The target is a DUF559 domain-containing protein from Pseudomonadota, and the sequence used here may be just one domain of it. The binder is a nanobody of 124 residues.

Target sequence: MREGARTKQARRLRRDSTLAEGLLWRHLRDHGLAGAKFRRQHPVGPYVADLCCLEAMLIVEVDGSQHGPARDAQRNAALEAEGFMVLRFWNNDVLQSLEGVLLRIEEALTRNR

Starting nanobody: QVQLQESGGGLVQAGGSLRLSCAASGRTFSTYAIGWFRQAPGKEREFVATVSSSGIITVYADFVKGRFTLSRDNAKNMVYLQMNSLKPEDTAVYYCGALDLNSVSVRISDVGYWGQGTQVTVSS

Predicted starting complex, target first:
Amino acid sequence: MREGARTKQARRLRRDSTLAEGLLWRHLRDHGLAGAKFRRQHPVGPYVADLCCLEAMLIVEVDGSQHGPARDAQRNAALEAEGFMVLRFWNNDVLQSLEGVLLRIEEALTRNR
Amino acid sequence: QVQLQESGGGLVQAGGSLRLSCAASGRTFSTYAIGWFRQAPGKEREFVATVSSSGIITVYADFVKGRFTLSRDNAKNMVYLQMNSLKPEDTAVYYCGALDLNSVSVRISDVGYWGQGTQVTVSS
Repeated sequence: MREGARTKQARRLRRDSTLAEGLLWRHLRDHGLAGAKFRRQHPVGPYVADLCCLEAMLIVEVDGSQHGPARDAQRNAALEAEGFMVLRFWNNDVLQSLEGVLLRIEEALTRNR
Repeated sequence: QVQLQESGGGLVQAGGSLRLSCAASGRTFSTYAIGWFRQAPGKEREFVATVSSSGIITVYADFVKGRFTLSRDNAKNMVYLQMNSLKPEDTAVYYCGALDLNSVSVRISDVGYWGQGTQVTVSS
């Protein structure tokens, strides 16, 4: 069976998204960052947030999950209308610049409480 | 608003050490990540290091890793930059800044509030 360049890229992106979200979760779980409680795959209205801290009204999304660009804009607006701040990171940011990702998340946690 | 004042600069011989302090006043210092930047004569200001609002996360520029250590004491509204193994290339005015982060990389444009700067001169 032939596999085109777009199919290979899509499969790699899904793998990287799974790795990236998992890496980030390992640092956020069990109150691991600024004492905040995050939940994975938390429902908010018609959407499911990748990572959510209800106490800070903060959603963290890792790009490369099931969302496209136009859906991301509509999704962010709906989540923001519910009172959430939405931070979105690329898979590569999480895999290669994890400390910078955590720094931004902590900033949002401390300013939203 | 946050008001920042650096101190601890001076003249030191190569291989020596200095500790810079960034004292904050105003509202909610503890909610800001604090970054150190430096500017040598004729050069653009460049990122040196940053510490998260809690003090748990630190990020260092490659050219200072292993030589500089950043810490903070939120009870005293202070951030400290311990600079060891100083080189003539470290000669610059050092600025602290309170950050409003927009990306995973700390940039000059991310600084919402600047201090006045403190001169560090490293002689050979």

Residues are numbered sequentially along each chain, so nanobody positions do not follow an antibody numbering scheme. All structures and binding changes described here come from computer prediction, not from measurement.

The site is mostly helical. It centres on the target's stretch from E99 to R111, with F89 from a strand, D93 and the loop residue S97 nearby. In the starting model, the nanobody's CDR1 rests against target T110 and R111, while three CDR2 serines hydrogen-bond to target E106. CDR3 supplies a salt bridge from D100 to target R111 and two hydrophobic contacts, through L101 and V104. Each round makes substitutions in the template, the best design so far, and is judged against it.

Round 1 introduces L101R and S103R in CDR3, and the modelled interface deteriorates sharply. In the template, L101 lies against target L103, R104 and E107, with a backbone hydrogen bond to E107, while S103 only grazes R104. The variant cannot be placed on the target with confidence. Two new positive charges beside target R104 may be repulsive, and the leucine's packing may be missed, but the two substitutions cannot be judged separately.

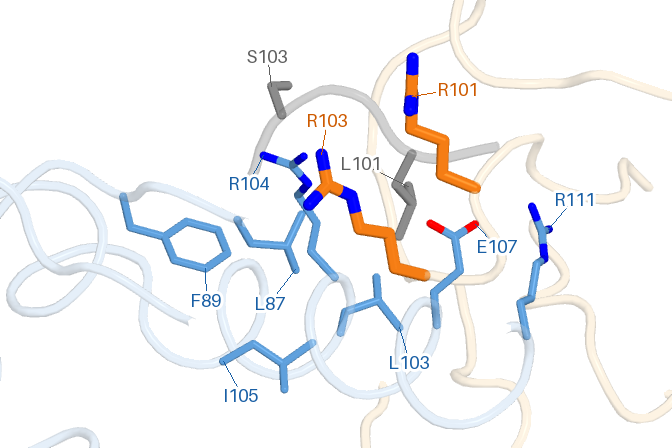
L101R and S103R overlaid on the template's pose near target L103, R104 and E107, with old side chains gray, new ones orange and target residues blue. The close-ups each come from a single predicted structure, whose polar contacts are dashed; some don't hold up in repeat predictions, and the text doesn't count them.

Round 2 pairs I56G in CDR2 with N102S in CDR3, and the modelled interaction gets stronger. Position 56 has no persistent target contact before or after, and serine at 102 brushes target R104 just as asparagine did. The contacts therefore do not explain the gain. Smaller side chains might let the loops settle more comfortably, though neither can be credited individually. Both substitutions enter the template.

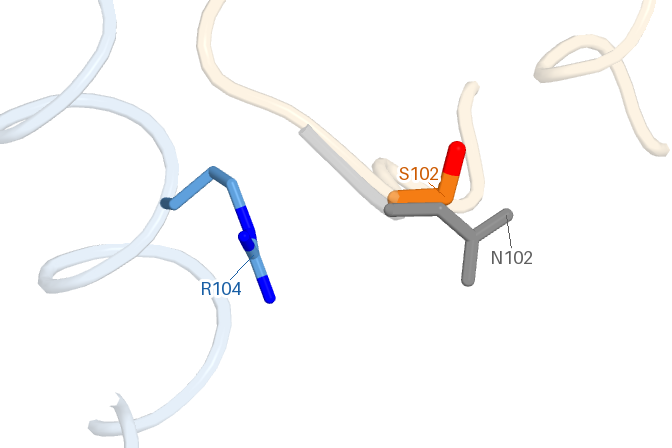
N102S beside target R104.

In round 3, S103Y with V104L is predicted to be strongly deleterious. The nanobody's V104 normally nestles among target F89, D93, S97, G100 and V101, whereas S103 sits at the margin by R104. With both enlarged, no reliable binding arrangement emerges. Glycine has no side chain, so target G100 lets a partner come very close, and leucine may be too long for that fit. The tyrosine could also be responsible.

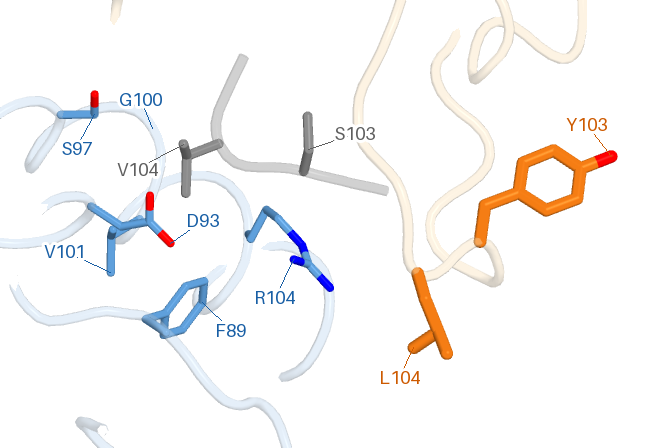
V104L and S103Y overlaid on the template's pose, with target F89, D93, S97, G100, V101 and R104.

Round 4 changes CDR1 with T31Q and Y32M, giving a variant that is expected to be a weaker binder. Glutamine packs against target T110, which the template's threonine only skims. Methionine, however, gives up the tyrosine's contact with target R111 and merely brushes E107. The hydrogen bonds also rearrange: the nanobody's A33 and S53 gain backbone bonds to target E107, while L101 loses its own and S53 loses its bond to E106. The new contacts apparently fail to compensate for the old ones.

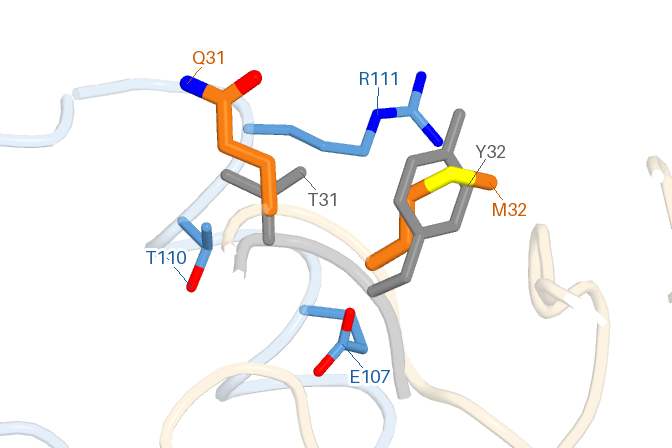
T31Q and Y32M with target E107, T110 and R111.

With T31I and I57L in round 5, the modelled interaction gets much weaker. T31 has little contact to lose, but in the template the CDR2 residue I57 sits against three target leucines, L33, L102 and L103. The variant has no dependable pose. Both new side chains are hydrophobic, so shape may be the difficulty, although this pair alone cannot show at which position.

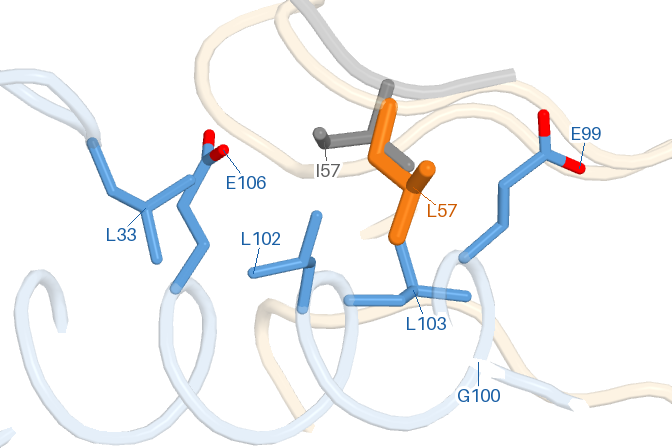
I57L overlaid on the template's pose near target L33, L102 and L103.

Round 6 tests S52Y on its own, and the modelled interface deteriorates severely. The template's S52 is one of the CDR2 serines that hydrogen-bond to target E106, and with tyrosine there the nanobody no longer docks convincingly. Tyrosine also has a hydroxyl, but carries it beyond a large ring. It probably cannot make the same short-range bond, and may crowd the helix.

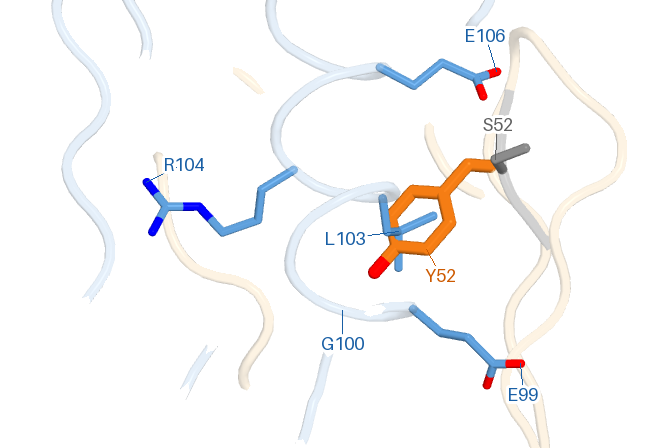
S52Y overlaid on the template's pose near target L103 and E106.

Round 7 combines S52K with L101A, and the result is expected to be a far weaker binder. No trustworthy pose is found. Lysine might seem a natural partner for target E106, but it is much longer than the serine that bonds there. Alanine, meanwhile, removes most of the side chain that covers target L103, R104 and E107. Either change could account for the loss.

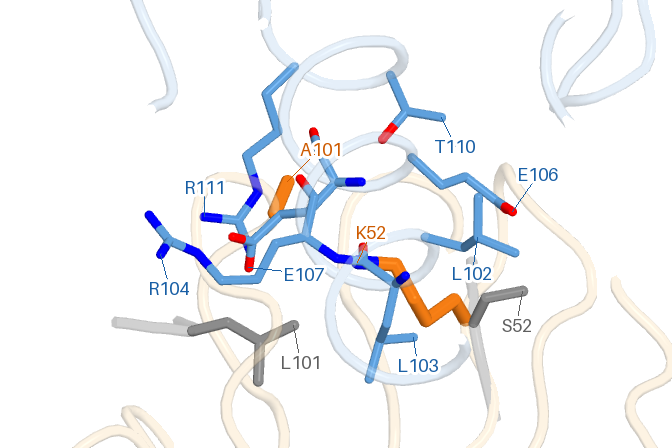
L101A and S52K overlaid on the template's pose near target L103, R104, E106 and E107.

S102Q, in round 8, is predicted to be neutral. Glutamine makes the same glancing contact with target R104 as serine does. A backbone hydrogen bond appears between the nanobody's T31 and target T110, without a clear overall benefit. This peripheral position seems to accept polar side chains of different lengths, and the template keeps S102.

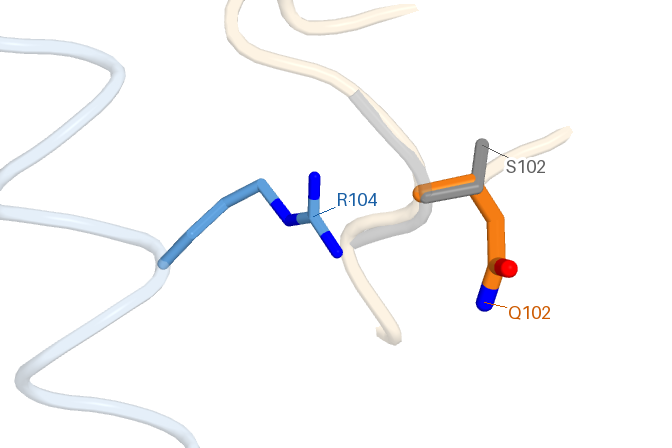
S102Q beside target R104.

Round 9 brings together T31L and L99E, and the modelled interaction weakens greatly. In the template, T31 lightly touches target T110 and R111, and the CDR3 residue L99 hydrogen-bonds to R111 through its backbone. The variant yields no credible complex to inspect. Glutamate could in principle keep a backbone bond, but it adds a negative charge next to the nanobody's D100, which is already close to target E107.

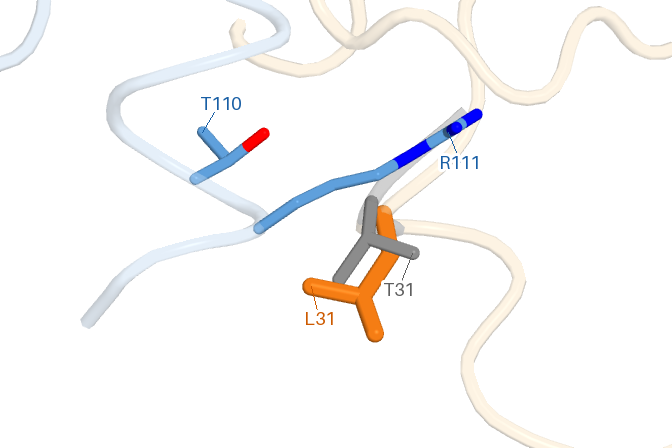
T31L overlaid on the template's pose near target T110 and R111.

Round 10 makes T31L alone, and the modelled interface improves. The faint contact of threonine becomes real packing between leucine and target T110, plausibly because the longer nonpolar side chain reaches that residue's methyl group. T31L is carried into the template.

This variant differs from that of round 9 only at position 99, which pins the earlier loss on L99E. A residue that contacts the target through its backbone can still be sensitive to substitution, perhaps through charge or through the shape of its loop.

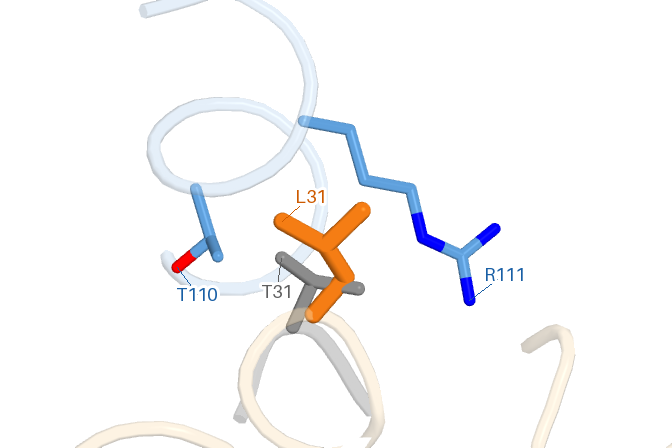
T31L with target T110 and R111.

In round 11, S53D and L101V together are predicted to be highly deleterious. The template's S53 hydrogen-bonds to target E106 and T110, and aspartate would put a negative charge beside that glutamate. Valine at nanobody position 101 remains hydrophobic but has less reach than leucine toward target L103, R104 and E107. The variant's placement is too uncertain to tell which matters more.

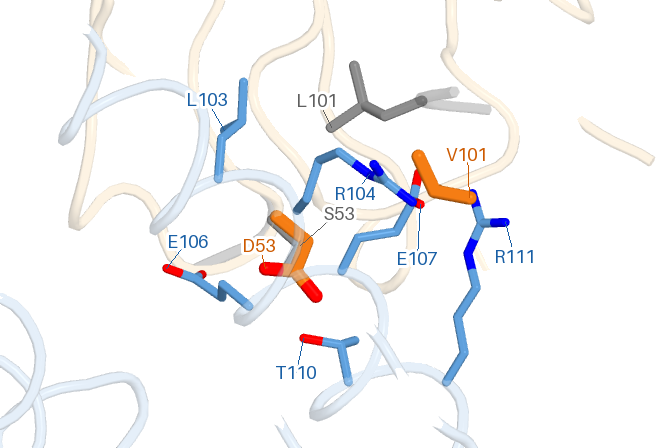
L101V and S53D overlaid on the template's pose near target L103, R104, E106, E107 and T110.

Round 12 applies I57L by itself, and this variant is expected to be a much weaker binder. Isoleucine's fit against target L33, L102 and L103 gives way to a complex that cannot be modelled reliably. Leucine has the same atoms but branches one carbon farther from the backbone, so the position appears to depend on exact shape as well as hydrophobicity. This substitution could be enough to explain round 5, leaving the effect of T31I unknown.

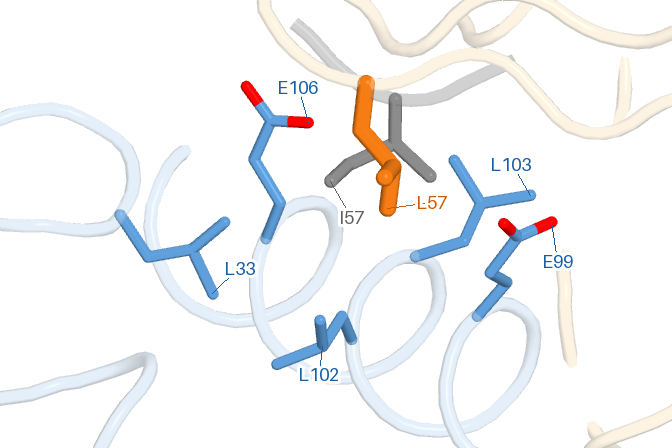
I57L overlaid on the template's pose, with target L33, E99, L102, L103 and E106.

Round 13 tries S53E with L101H, and the modelled interface deteriorates markedly. The nanobody adopts a different pose. Instead of bonding to target E106 and T110, residue 53 forms a salt bridge with R104 and lies near the like charge of E107. The histidine leaves the leucine's place on the helix, hydrogen-bonding to target D63 and packing against D63, R88, F89 and W90. These contacts look attractive individually, but they belong to an arrangement that is predicted to be much poorer.

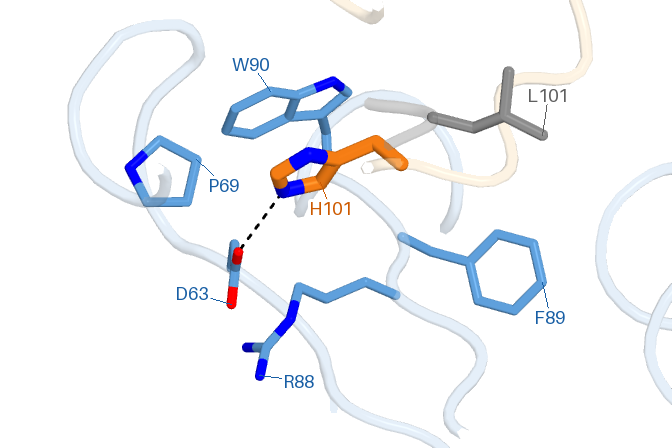
L101H near target D63, R88, F89 and W90, with the template overlaid on the variant's pose.

F29G and G112D make up round 14, and the modelled interaction becomes far weaker. Neither original residue has a lasting target contact. The new CDR3 aspartate gains a salt bridge to target R111, while the nanobody's V104 loses its contact with target S97. That small exchange hardly explains so large a drop. Phenylalanine at position 29 often supports CDR1 from within, and glycine allows unusual backbone angles, so either substitution might disturb a loop.

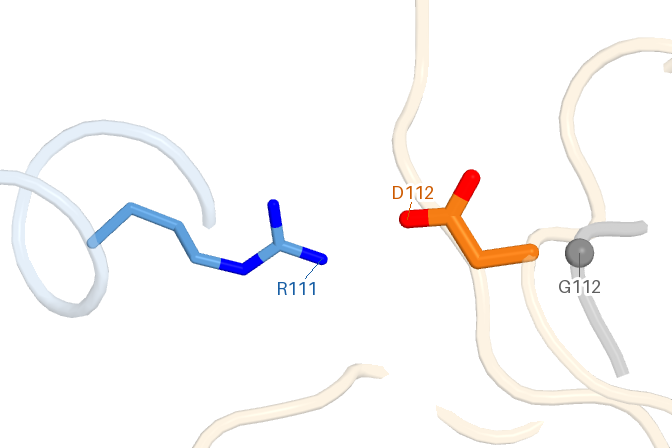
G112D beside target R111.

In round 15, S103D leaves the modelled interface about as good as before. Like serine, aspartate only just reaches target R104, and no salt bridge forms despite the opposite charges. An acid is tolerated at this edge without a predicted reward, so S103 stays in the template.

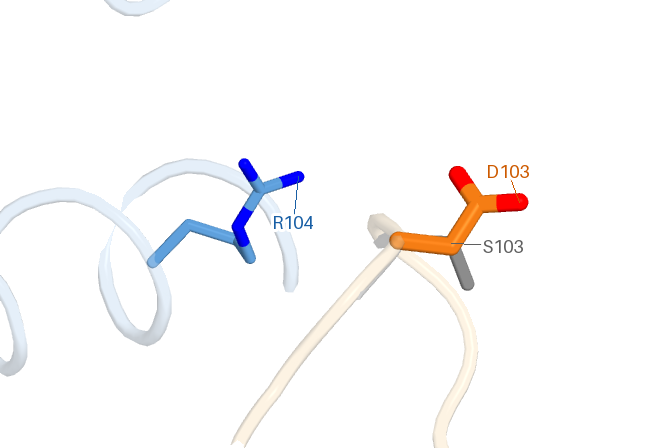
S103D beside target R104.

Round 16 joins F29G to S54R, a combination predicted to be severely deleterious. Position 29 again stays out of contact. The template's S54 bonds to target E106 through both backbone and side chain, whereas arginine packs against target A34 and the pose shifts. The nanobody's S53 also loses its bond to E106, and L101 loses both its packing and its backbone bond with target E107. Arginine may be too large for the serine cluster, but F29G is present in round 14 too and could contribute to both losses.

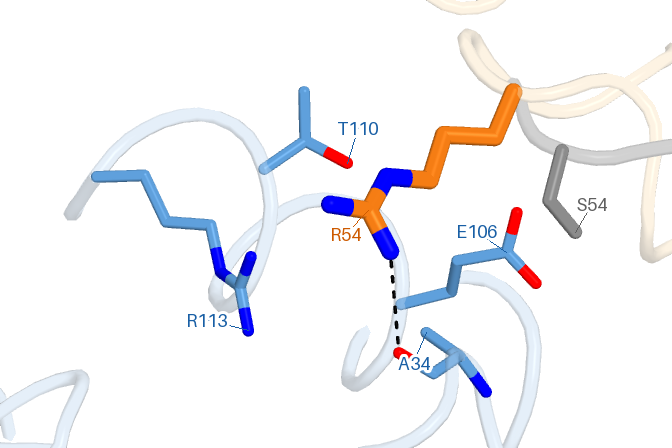
S54R with target A34, E106, T110 and R113.

With S102L in round 17, the nanobody is expected to be a far weaker binder. Serine has only a slight contact with target R104, yet the leucine variant finds no convincing pose. Asparagine, serine and glutamine are all accommodated here, so length alone is an unlikely cause. A branched, nonpolar side chain may suit the charged surroundings poorly, or may alter how CDR3 folds.

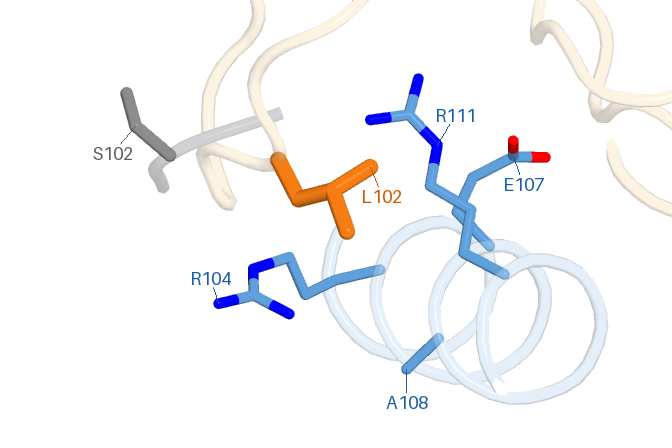
S102L overlaid on the template's pose near target R104, E107, A108 and R111.

Round 18 introduces V104P, and the modelled interaction gets substantially weaker. Proline still packs against target F89, D93, G100 and V101, losing only valine's contact with S97. It also restricts the backbone and removes an amide hydrogen, which may strain CDR3. A nearly unchanged set of neighbours is thus no guarantee of an equally good fit.

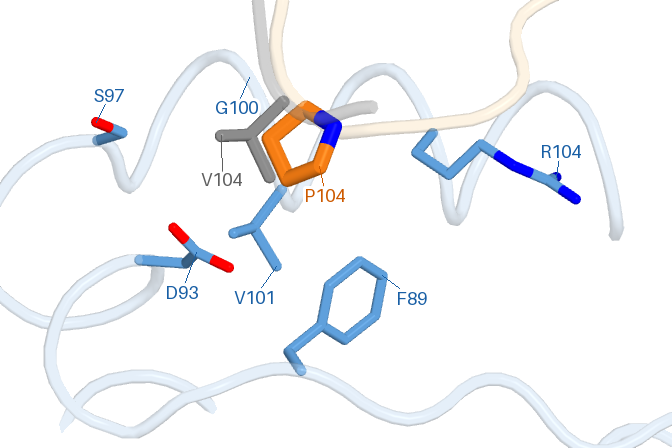
V104P with target F89, D93, S97, G100, V101 and R104.

Round 19 tests S53Y, and the modelled interface deteriorates. Tyrosine makes a backbone hydrogen bond to target E106 and packs against T110, but the serine's side-chain bonds to both residues are gone. The added packing seems an inadequate replacement for a small, well-placed hydroxyl.

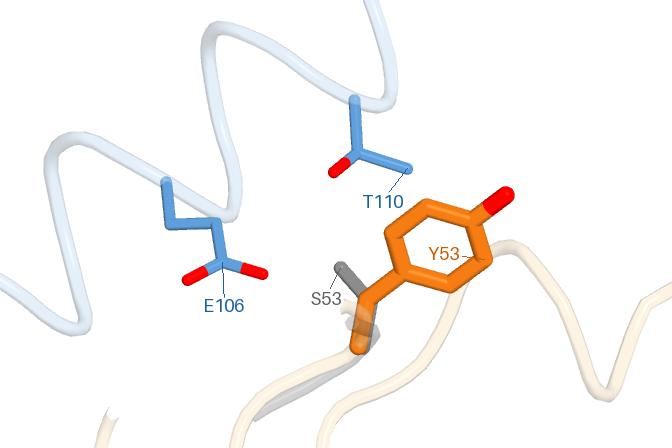
S53Y with target E106 and T110.

The best design overall is the template from round 10, carrying T31L, I56G and N102S. It is expected to be a much stronger binder than the starting nanobody, although confidence in its modelled interface is only moderate.

Final nanobody: QVQLQESGGGLVQAGGSLRLSCAASGRTFSLYAIGWFRQAPGKEREFVATVSSSGGITVYADFVKGRFTLSRDNAKNMVYLQMNSLKPEDTAVYYCGALDLSSVSVRISDVGYWGQGTQVTVSS

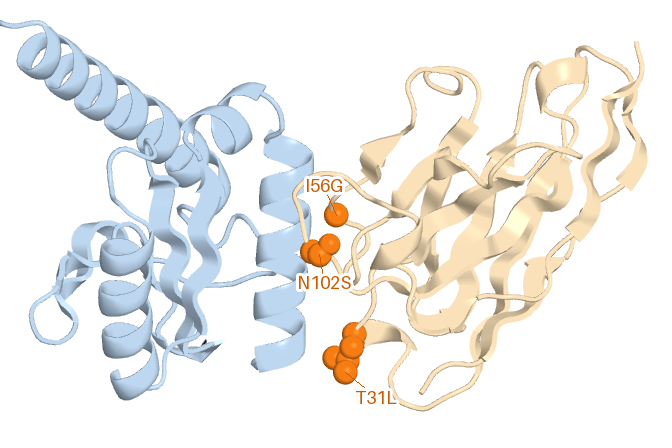
The final complex, with the target pale blue, the nanobody pale orange and the side chains that differ from the start shown as orange spheres.

Against this target, the predictions favor small hydroxyl side chains at nanobody positions 52, 53 and 54, gathered around target E106. They favor closely fitted hydrophobic residues elsewhere: I57 against target L33, L102 and L103, V104 against the patch around target F89 and G100, and L31 against target T110. The nanobody's L101 also appears central, lying across target L103, R104 and E107, although it is only ever changed alongside another residue. At target R111, the best model keeps a backbone bond from L99 and a salt bridge from D100, and V59 packs against target E99.

On the nanobody's periphery, the predictions allow serine or glutamine at 102 and serine or aspartate at 103, and they favor G56 and S102 as a pair. They disfavor tyrosine at 52 or 53, leucine at 57 or 102, glutamate at 99 and proline at 104. Paired substitutions also argue, less directly, against charges in the serine cluster and against removing F29. The favored design preserves the central hydrogen bonds and hydrophobic shapes while adding packing at the edge of the site.